Biochemist: The target is a DUF1643 domain-containing protein from Eubacteriales, possibly just one domain of it, and the binder is a 64-residue minibinder.

Target: MRNYNWGITTNVYEGDDIHKRFVLGVSGNNPLICFGINPSTANNQYADKTLHMVEKIANLNGYDGWLMLNIYPQRTTDPNGLDQIRNEEWHIQNLQHITTILKCGNLSLWAAWGKPIMTREYLVECLGDINDLAIKYSCRWIAFGKEEGEIINCVTVEGHPRHPSRLPLASRYIGYEVAHYFR

Starting binder: MRYRMSRAELALFLRLARRSGDGERGRIFERILLRAYRRRGGRLTFRTLRAFARVARRLARERR

Co-folded model of the target and the binder:
């Protein structure tokens, strides 16, 4: 059991405390699965706001748990601190954890990485490998955004899904297509 | 300079991945290799190639 700012308590953790994290969250029978870019090294109100928003959005949408997963498992202060060359062992380990979770099948996967997915060329390649698993296990991508009239504004101008810390609590979700990263 | 991984080299890495004692990690590595080959026309940096070689050797050791 781990405690965070904002009164967040988690019971799922895979990783170490220094270099990498694969899974963080609250177990449930129907958890909301969220993908960010990579885990933060910061222990402060700003870093924990992401977890707060993920938990709130999961609760408001009827999920009984949530799991924060990552495109790449390296812990950094921000995505600009990511290594220039992907650590293939860490990428394999990350995919093993994602496989274990997604093989339950038919899950909704919340895309939440934002523009930072463009920070390193290998991040899109990581997403490609993750999407192969999503397809294999019949999971589908969703993104949350502000409801504005008849549309749900879930993407940036460049088509990236929005980061959880930038969403209102009343966010709605819609299907999200990751295929634009692979053309 | 970028190094072009040949089909023979790809086949060697795939064989090593398939012979690992941990079949799941081997299958994951196989997918990683195939994606890297397809996306870049087989053009890799030597650092990337060395990283693949390190992973292949580690997977082979773990089959014990």
């Amino acid at each position: 059991m781990r405690n965070y700012n904002w009164g967040i308590t988690t019971n799922v953790y895979e990783g170490d405390d220094i270099h990498k994290r694969f899974v963080l969250g609250v177990s449930g029978n129907n958890p909301l699965i969220c993908f960010g870019i990579n885990p933060s090294t910061a222990n402060n109100q700003y870093a924990d706001k992401t977890l707060h928003m993920v938990e709130k959005i999961a609760n408001l949408n009827g999920y009984d748990g949530w799991l924060m997963l990552n495109i790449y498992p390296q812990r950094t202060t921000d995505p600009n601190g990511l290594d220039q060359i992907r650590n293939e062992e860490w990428h394999i380990q990350n995919l093993q954890h994602i496989t274990t979770i997604l093989k339950c099948g038919n899950l909704s996967l919340w895309a939440a990485w934002g523009k930072p997915i463009m920070t390193r060329e290998y991040l899109v390649e990581c997403l490609g490998d993750i999407n192969d698993l999503a397809i294999k296990y019949s999971c589908r991508w969703i993104a949350f955004g502000k409801e504005e009239g008849e549309i749900i504004n879930c993407v940036t101008v460049e088509g990236h899904p929005r980061h959880p810390s930038r969403l209102p609590l009343a966010s709605r979700y819609i299907g999200y297509e990751v295929a634009h990263y692979f053309r | 300079m970028r190094y072009r991984m040949s089909r023979a080299e790809l086949a060697l890495f795939l064989r090593l991945a398939r012979r690992s004692g941990d079949g799941e990690r081997g299958r994951i590595f196989e997918r990683i290799l195939l994606r890297a080959y397809r996306r870049r026309g087989g053009r890799l940096t030597f650092r990337t190639l060395r990283a693949f070689a390190r992973v292949a050797r580690r997977l082979a050791r773990e089959r014990r």

What is the site like?

Structural biologist: It is mostly helical, with acidic residues such as Glu88, Glu125 and Asp132 alongside hydrophobic Ile92, Leu95 and Leu133. All structures and binding changes here are computed, not measured.

Biochemist: What does I32V, in the binder's second helix, do?

Structural biologist: It outperforms the start in silico and becomes the working design. The starting binder has no reliable predicted placement, whereas Val32 settles against the target's His91. Being one carbon smaller, valine may fit more easily.

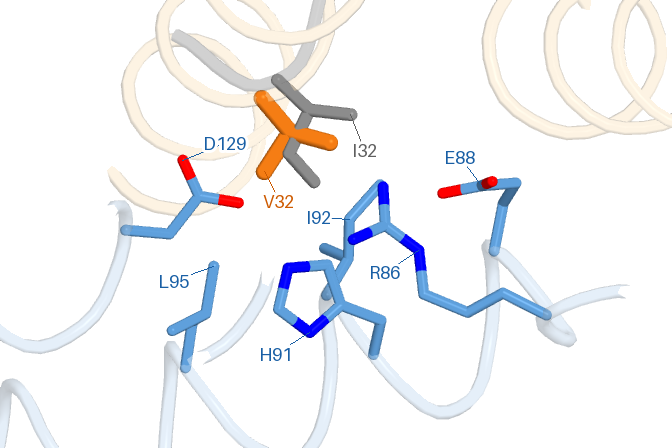
I32V near target His91 and Ile92, with the old side chain gray, the new one orange and target residues blue. Here and below, any dashes link polar atoms that lie close in one sampled model; the text goes by what most predictions agree on, which may be fewer bonds.

Biochemist: And R25H, on the same helix?

Structural biologist: That comes out ahead in the prediction and is kept. Either side chain rests on the target's Gln96, but neighboring contacts shift: the binder's Glu24 gains a hydrogen bond to Tyr137, while its Arg35 loses Glu125 and Gly128. These changes don't clearly explain the gain.

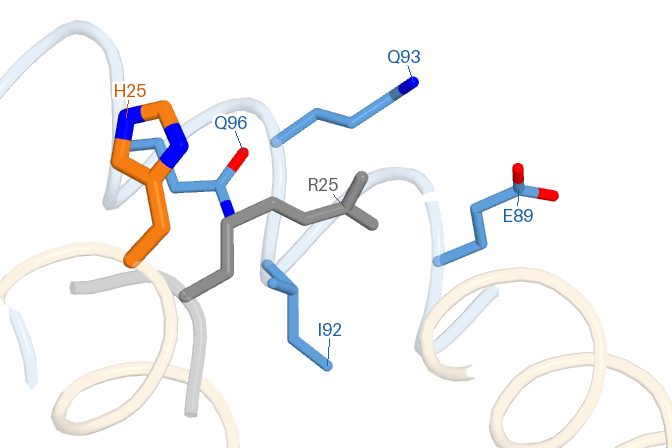
R25H near target Ile92 and Gln96.

Biochemist: What about R31M with V55I, in helix 3?

Structural biologist: The calculation strongly favors them, and both carry forward. Position 31 trades a salt bridge with the target's Asp132 for methionine packing against Asp129, Asp132 and Leu133. Ile55 adds Glu88 to valine's contacts with Glu89 and Ile92, and the binder's Arg35 recovers Glu125 and Gly128. Fuller packing probably helps, though neither mutation can be credited alone.

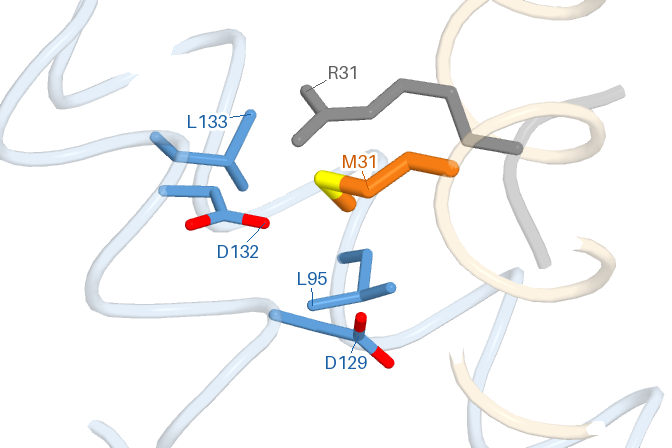
R31M near target Asp129, Asp132 and Leu133.

Biochemist: How does H25M with R35Y fare?

Structural biologist: It falls far behind in the prediction, with no dependable binding arrangement. In the working design, Arg35 forms salt bridges with the target's Asp129 and Asp132 and hydrogen-bonds to Gly128's backbone. Uncharged tyrosine cannot replace those bridges, although changing His25 beside the target's Gln96 may also contribute.

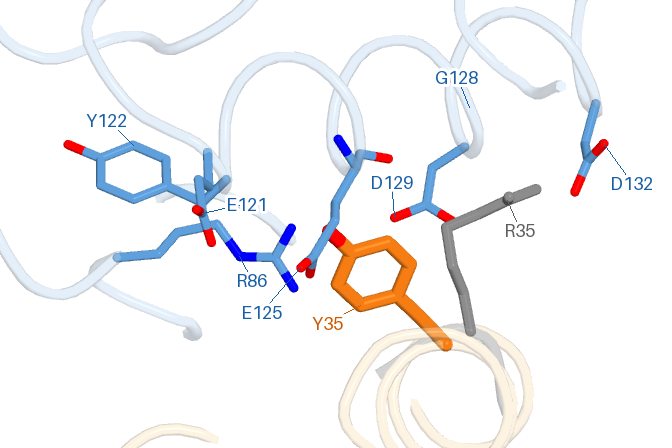
R35Y overlaid on the earlier pose, near target Glu125, Asp129 and Asp132.

Biochemist: And R35M with F52W?

Structural biologist: That is also computed to be highly unfavorable, and the placement is uncertain. Methionine lacks Arg35's charge, while tryptophan adds bulk where Phe52, in helix 3, meets the target's Glu88. Either could be responsible.

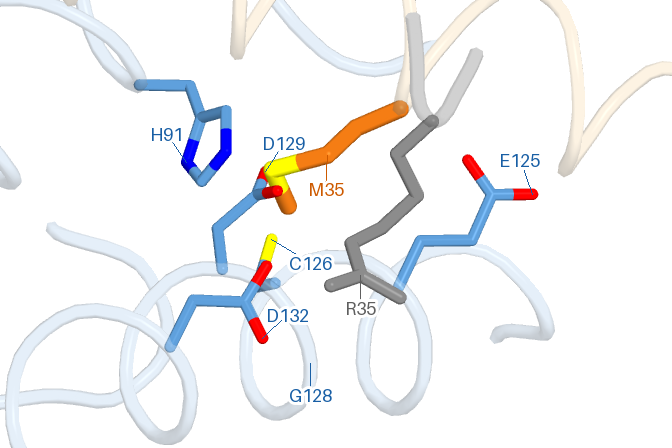
R35M overlaid on the earlier pose, near target Gly128, Asp129 and Asp132.

Biochemist: What happens with R35K alone?

Structural biologist: It underperforms in silico. Lysine preserves the salt bridges to the target's Asp129 and Asp132, but loses the Gly128 hydrogen bond and the packing against Glu125 and Gly128. Charge alone seems insufficient: arginine's longer reach and broad guanidinium group probably matter too.

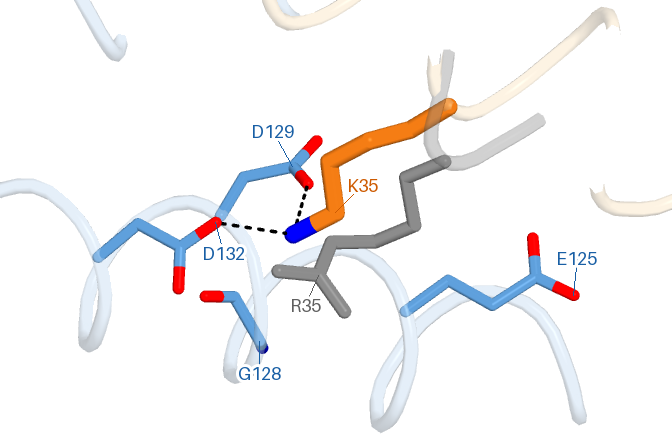
R35K near target Glu125, Gly128, Asp129 and Asp132.

Biochemist: How about F52S with R54K, both in helix 3?

Structural biologist: The calculation heavily disfavors the pair, which cannot be placed with confidence. Serine removes the ring that lay against the target's Glu88, and lysine may not reproduce Arg54's salt bridge to Glu89. Their effects can't be separated.

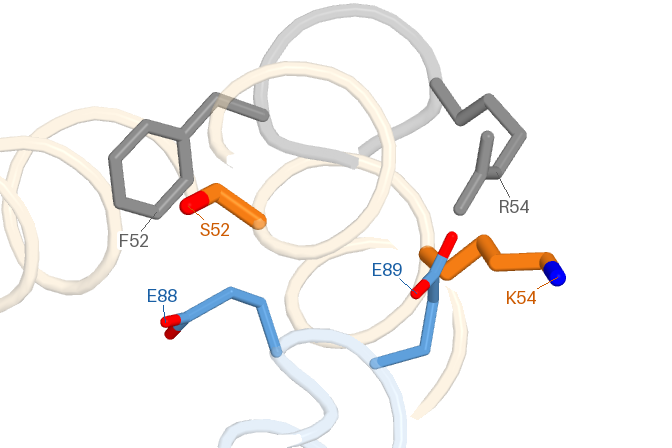
F52S and R54K overlaid on the earlier pose, near target Glu88 and Glu89.

Biochemist: What do R27E, T48S and A60W do together?

Structural biologist: They finish about level in the prediction and are not kept. Glu27, in helix 2, turns a like-charge encounter with the target's Lys136 into a salt bridge. In helix 3, Ser48 only grazes Glu88, against which threonine packed, and position 60 has no lasting target contact either way.

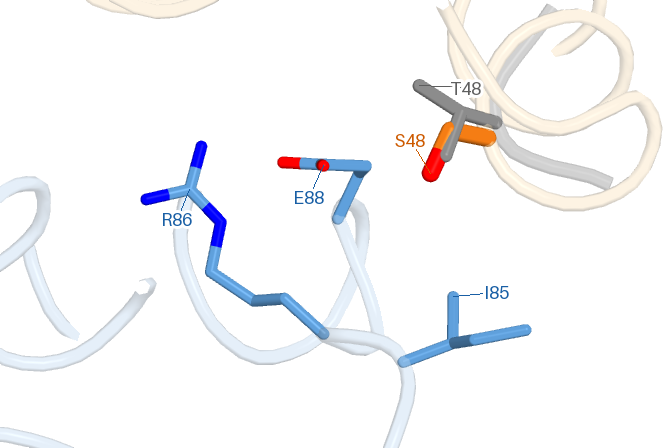
T48S near target Ile85, Arg86 and Glu88.

Biochemist: And A51L, in helix 3?

Structural biologist: It underperforms by a wide margin in silico. Both side chains touch the target's Glu88, and the binder's Arg58 even gains a salt bridge to Glu89. The contacts don't explain the drop, though leucine may crowd a spot suited to alanine.

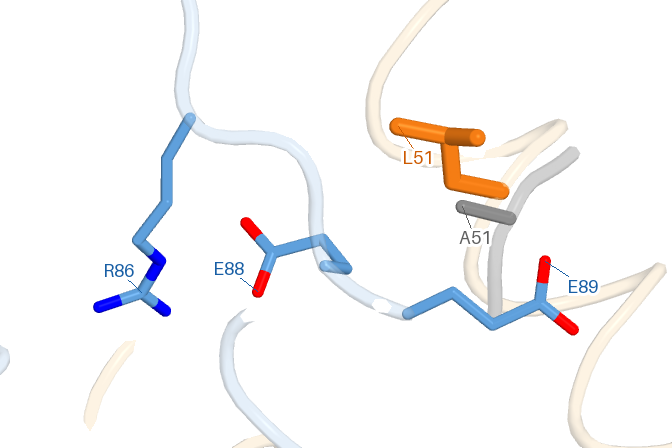
A51L near target Arg86, Glu88 and Glu89.

Biochemist: What does H25K bring?

Structural biologist: It is computed to be roughly neutral, so His25 stays. Lysine retains the target's Gln96 and also reaches Ile92, without apparent benefit.

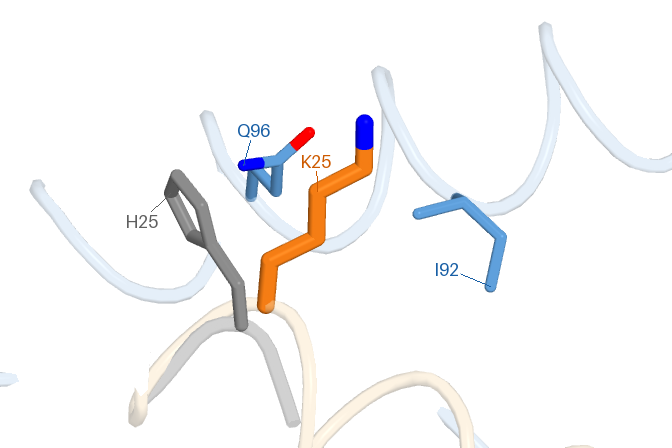
H25K near target Ile92 and Gln96.

Biochemist: This round combines R7D, G21A and R38A, in helix 1, a loop and helix 2. How does it go?

Structural biologist: It comes out behind in the prediction. None of these positions touches the target consistently, before or after, so contacts offer no explanation. An effect on the binder's fold or overall charge is possible.

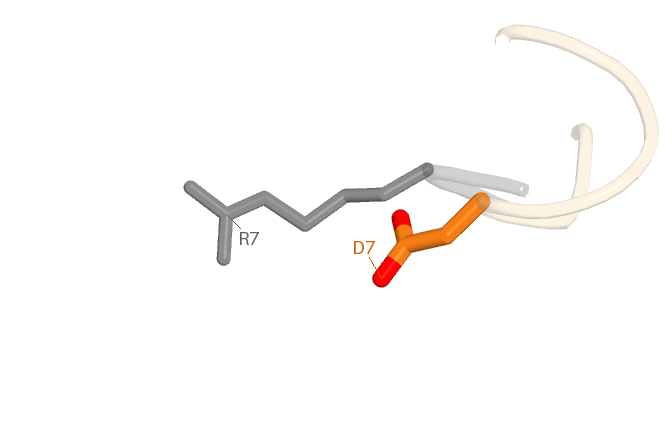
R7D, with no target residue close enough to draw.

Biochemist: What about F29L, in helix 2?

Structural biologist: The calculation disfavors it. Phe29 lies against the target's Ile92, which the smaller leucine only brushes, and the binder's Arg58 replaces Arg54 in pairing with Glu89. The ring probably covers hydrophobic Ile92 better.

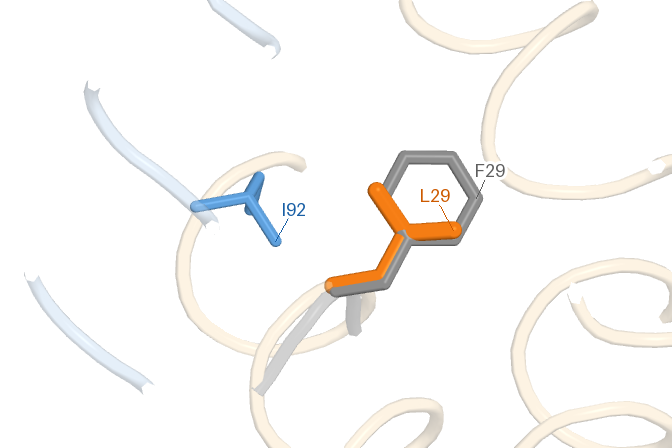
F29L near target Ile92.

Biochemist: How do Y37T, T45P and R47E fare?

Structural biologist: Together they outperform the working design in silico, and all are kept. Loop residue Pro45 and Glu47, in helix 3, both pack against the target's Ile85, which their predecessors hardly reached. Position 37, in helix 2, still lacks a persistent target contact. Covering Ile85 plausibly helps, but no mutation is isolated.

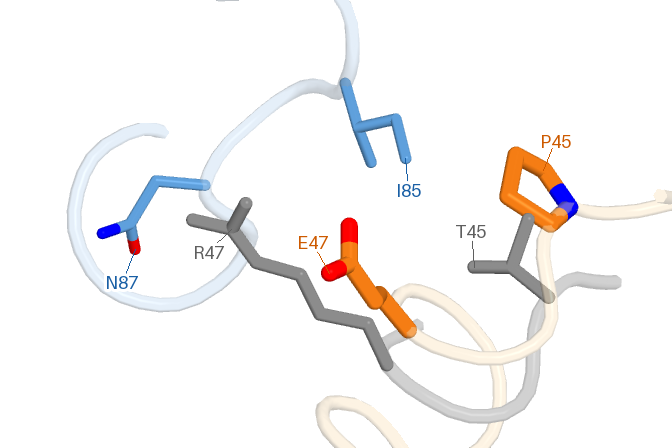
T45P and R47E near target Ile85 and Asn87.

Biochemist: And R27E by itself?

Structural biologist: The prediction is essentially unchanged, so Arg27 remains. The salt bridge to the target's Lys136 forms again, but the binder's Arg40 loses its bridge to Glu125, perhaps cancelling any gain.

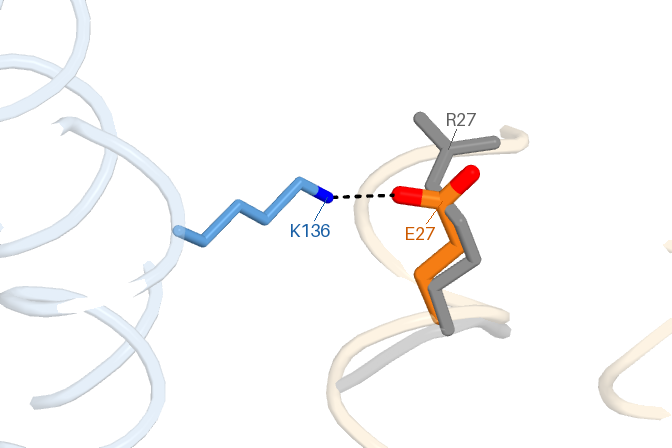
R27E near target Lys136.

Biochemist: What does E24K, in helix 2, do?

Structural biologist: It is computed to be unfavorable. Glu24 rests on the target's Thr99 and forms a salt bridge with Lys103, whereas lysine holds no stable contact. Reversing the charge probably replaces attraction with repulsion.

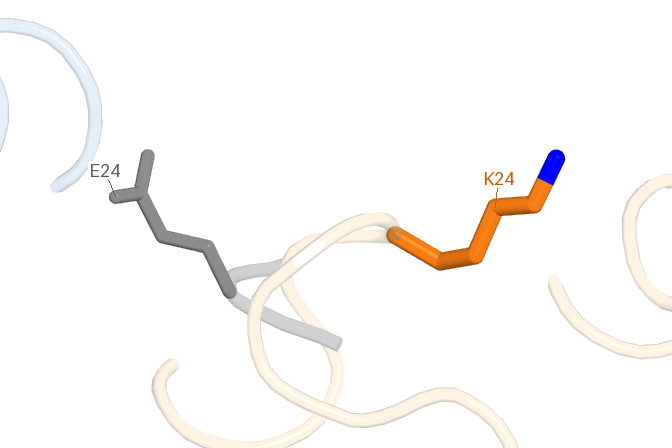
E24K, with the old binder overlaid on the new pose and no target residue close enough to draw.

Biochemist: Which design is best overall?

Structural biologist: The one carrying R25H, R31M, I32V, Y37T, T45P, R47E and V55I. It far outperforms the start in silico, with a confidently predicted interface.

Final binder: MRYRMSRAELALFLRLARRSGDGEHGRIFEMVLLRATRRRGGRLPFETLRAFARIARRLARERR

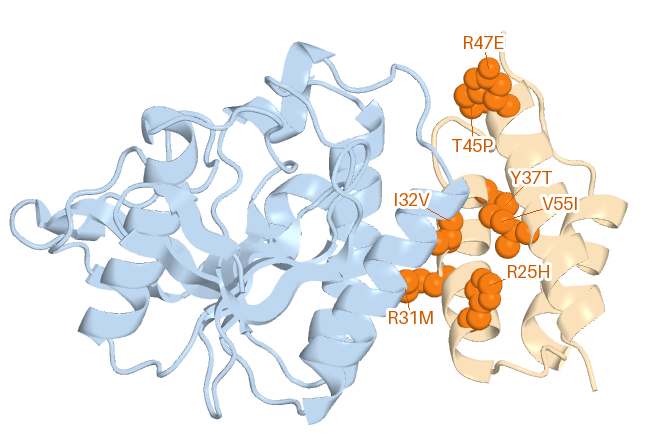
The final complex, with the target pale blue, the binder pale orange and side chains differing from the start as orange spheres.

Biochemist: So what does this target want from a binder?

Structural biologist: The predictions favor hydrophobic packing bordered by matching charges. On helix 2, Ile28 and aromatic Phe29 cover the target's Ile92, compact Val32 meets His91, and Met31 reaches Leu133. On helix 3, small Ala51, Phe52 and Ile55 lie against the target's Glu88, while Pro45, in the preceding loop, joins Glu47 over Ile85.

For charge, they favor arginine at binder position 35, engaging the target's Asp129, Asp132 and Gly128 backbone, and glutamate at 24, facing Lys103. The binder's Arg39 and Arg40 pair with Glu125, and its Arg54 with Glu89. Position 25 takes histidine or lysine, and 27 tolerates either charge.

The calculations advise against replacing Arg35, even with lysine, enlarging Ala51, shrinking Phe29 or making position 24 positive. Changes at 52 and 54 warrant caution, though they appear only in combinations.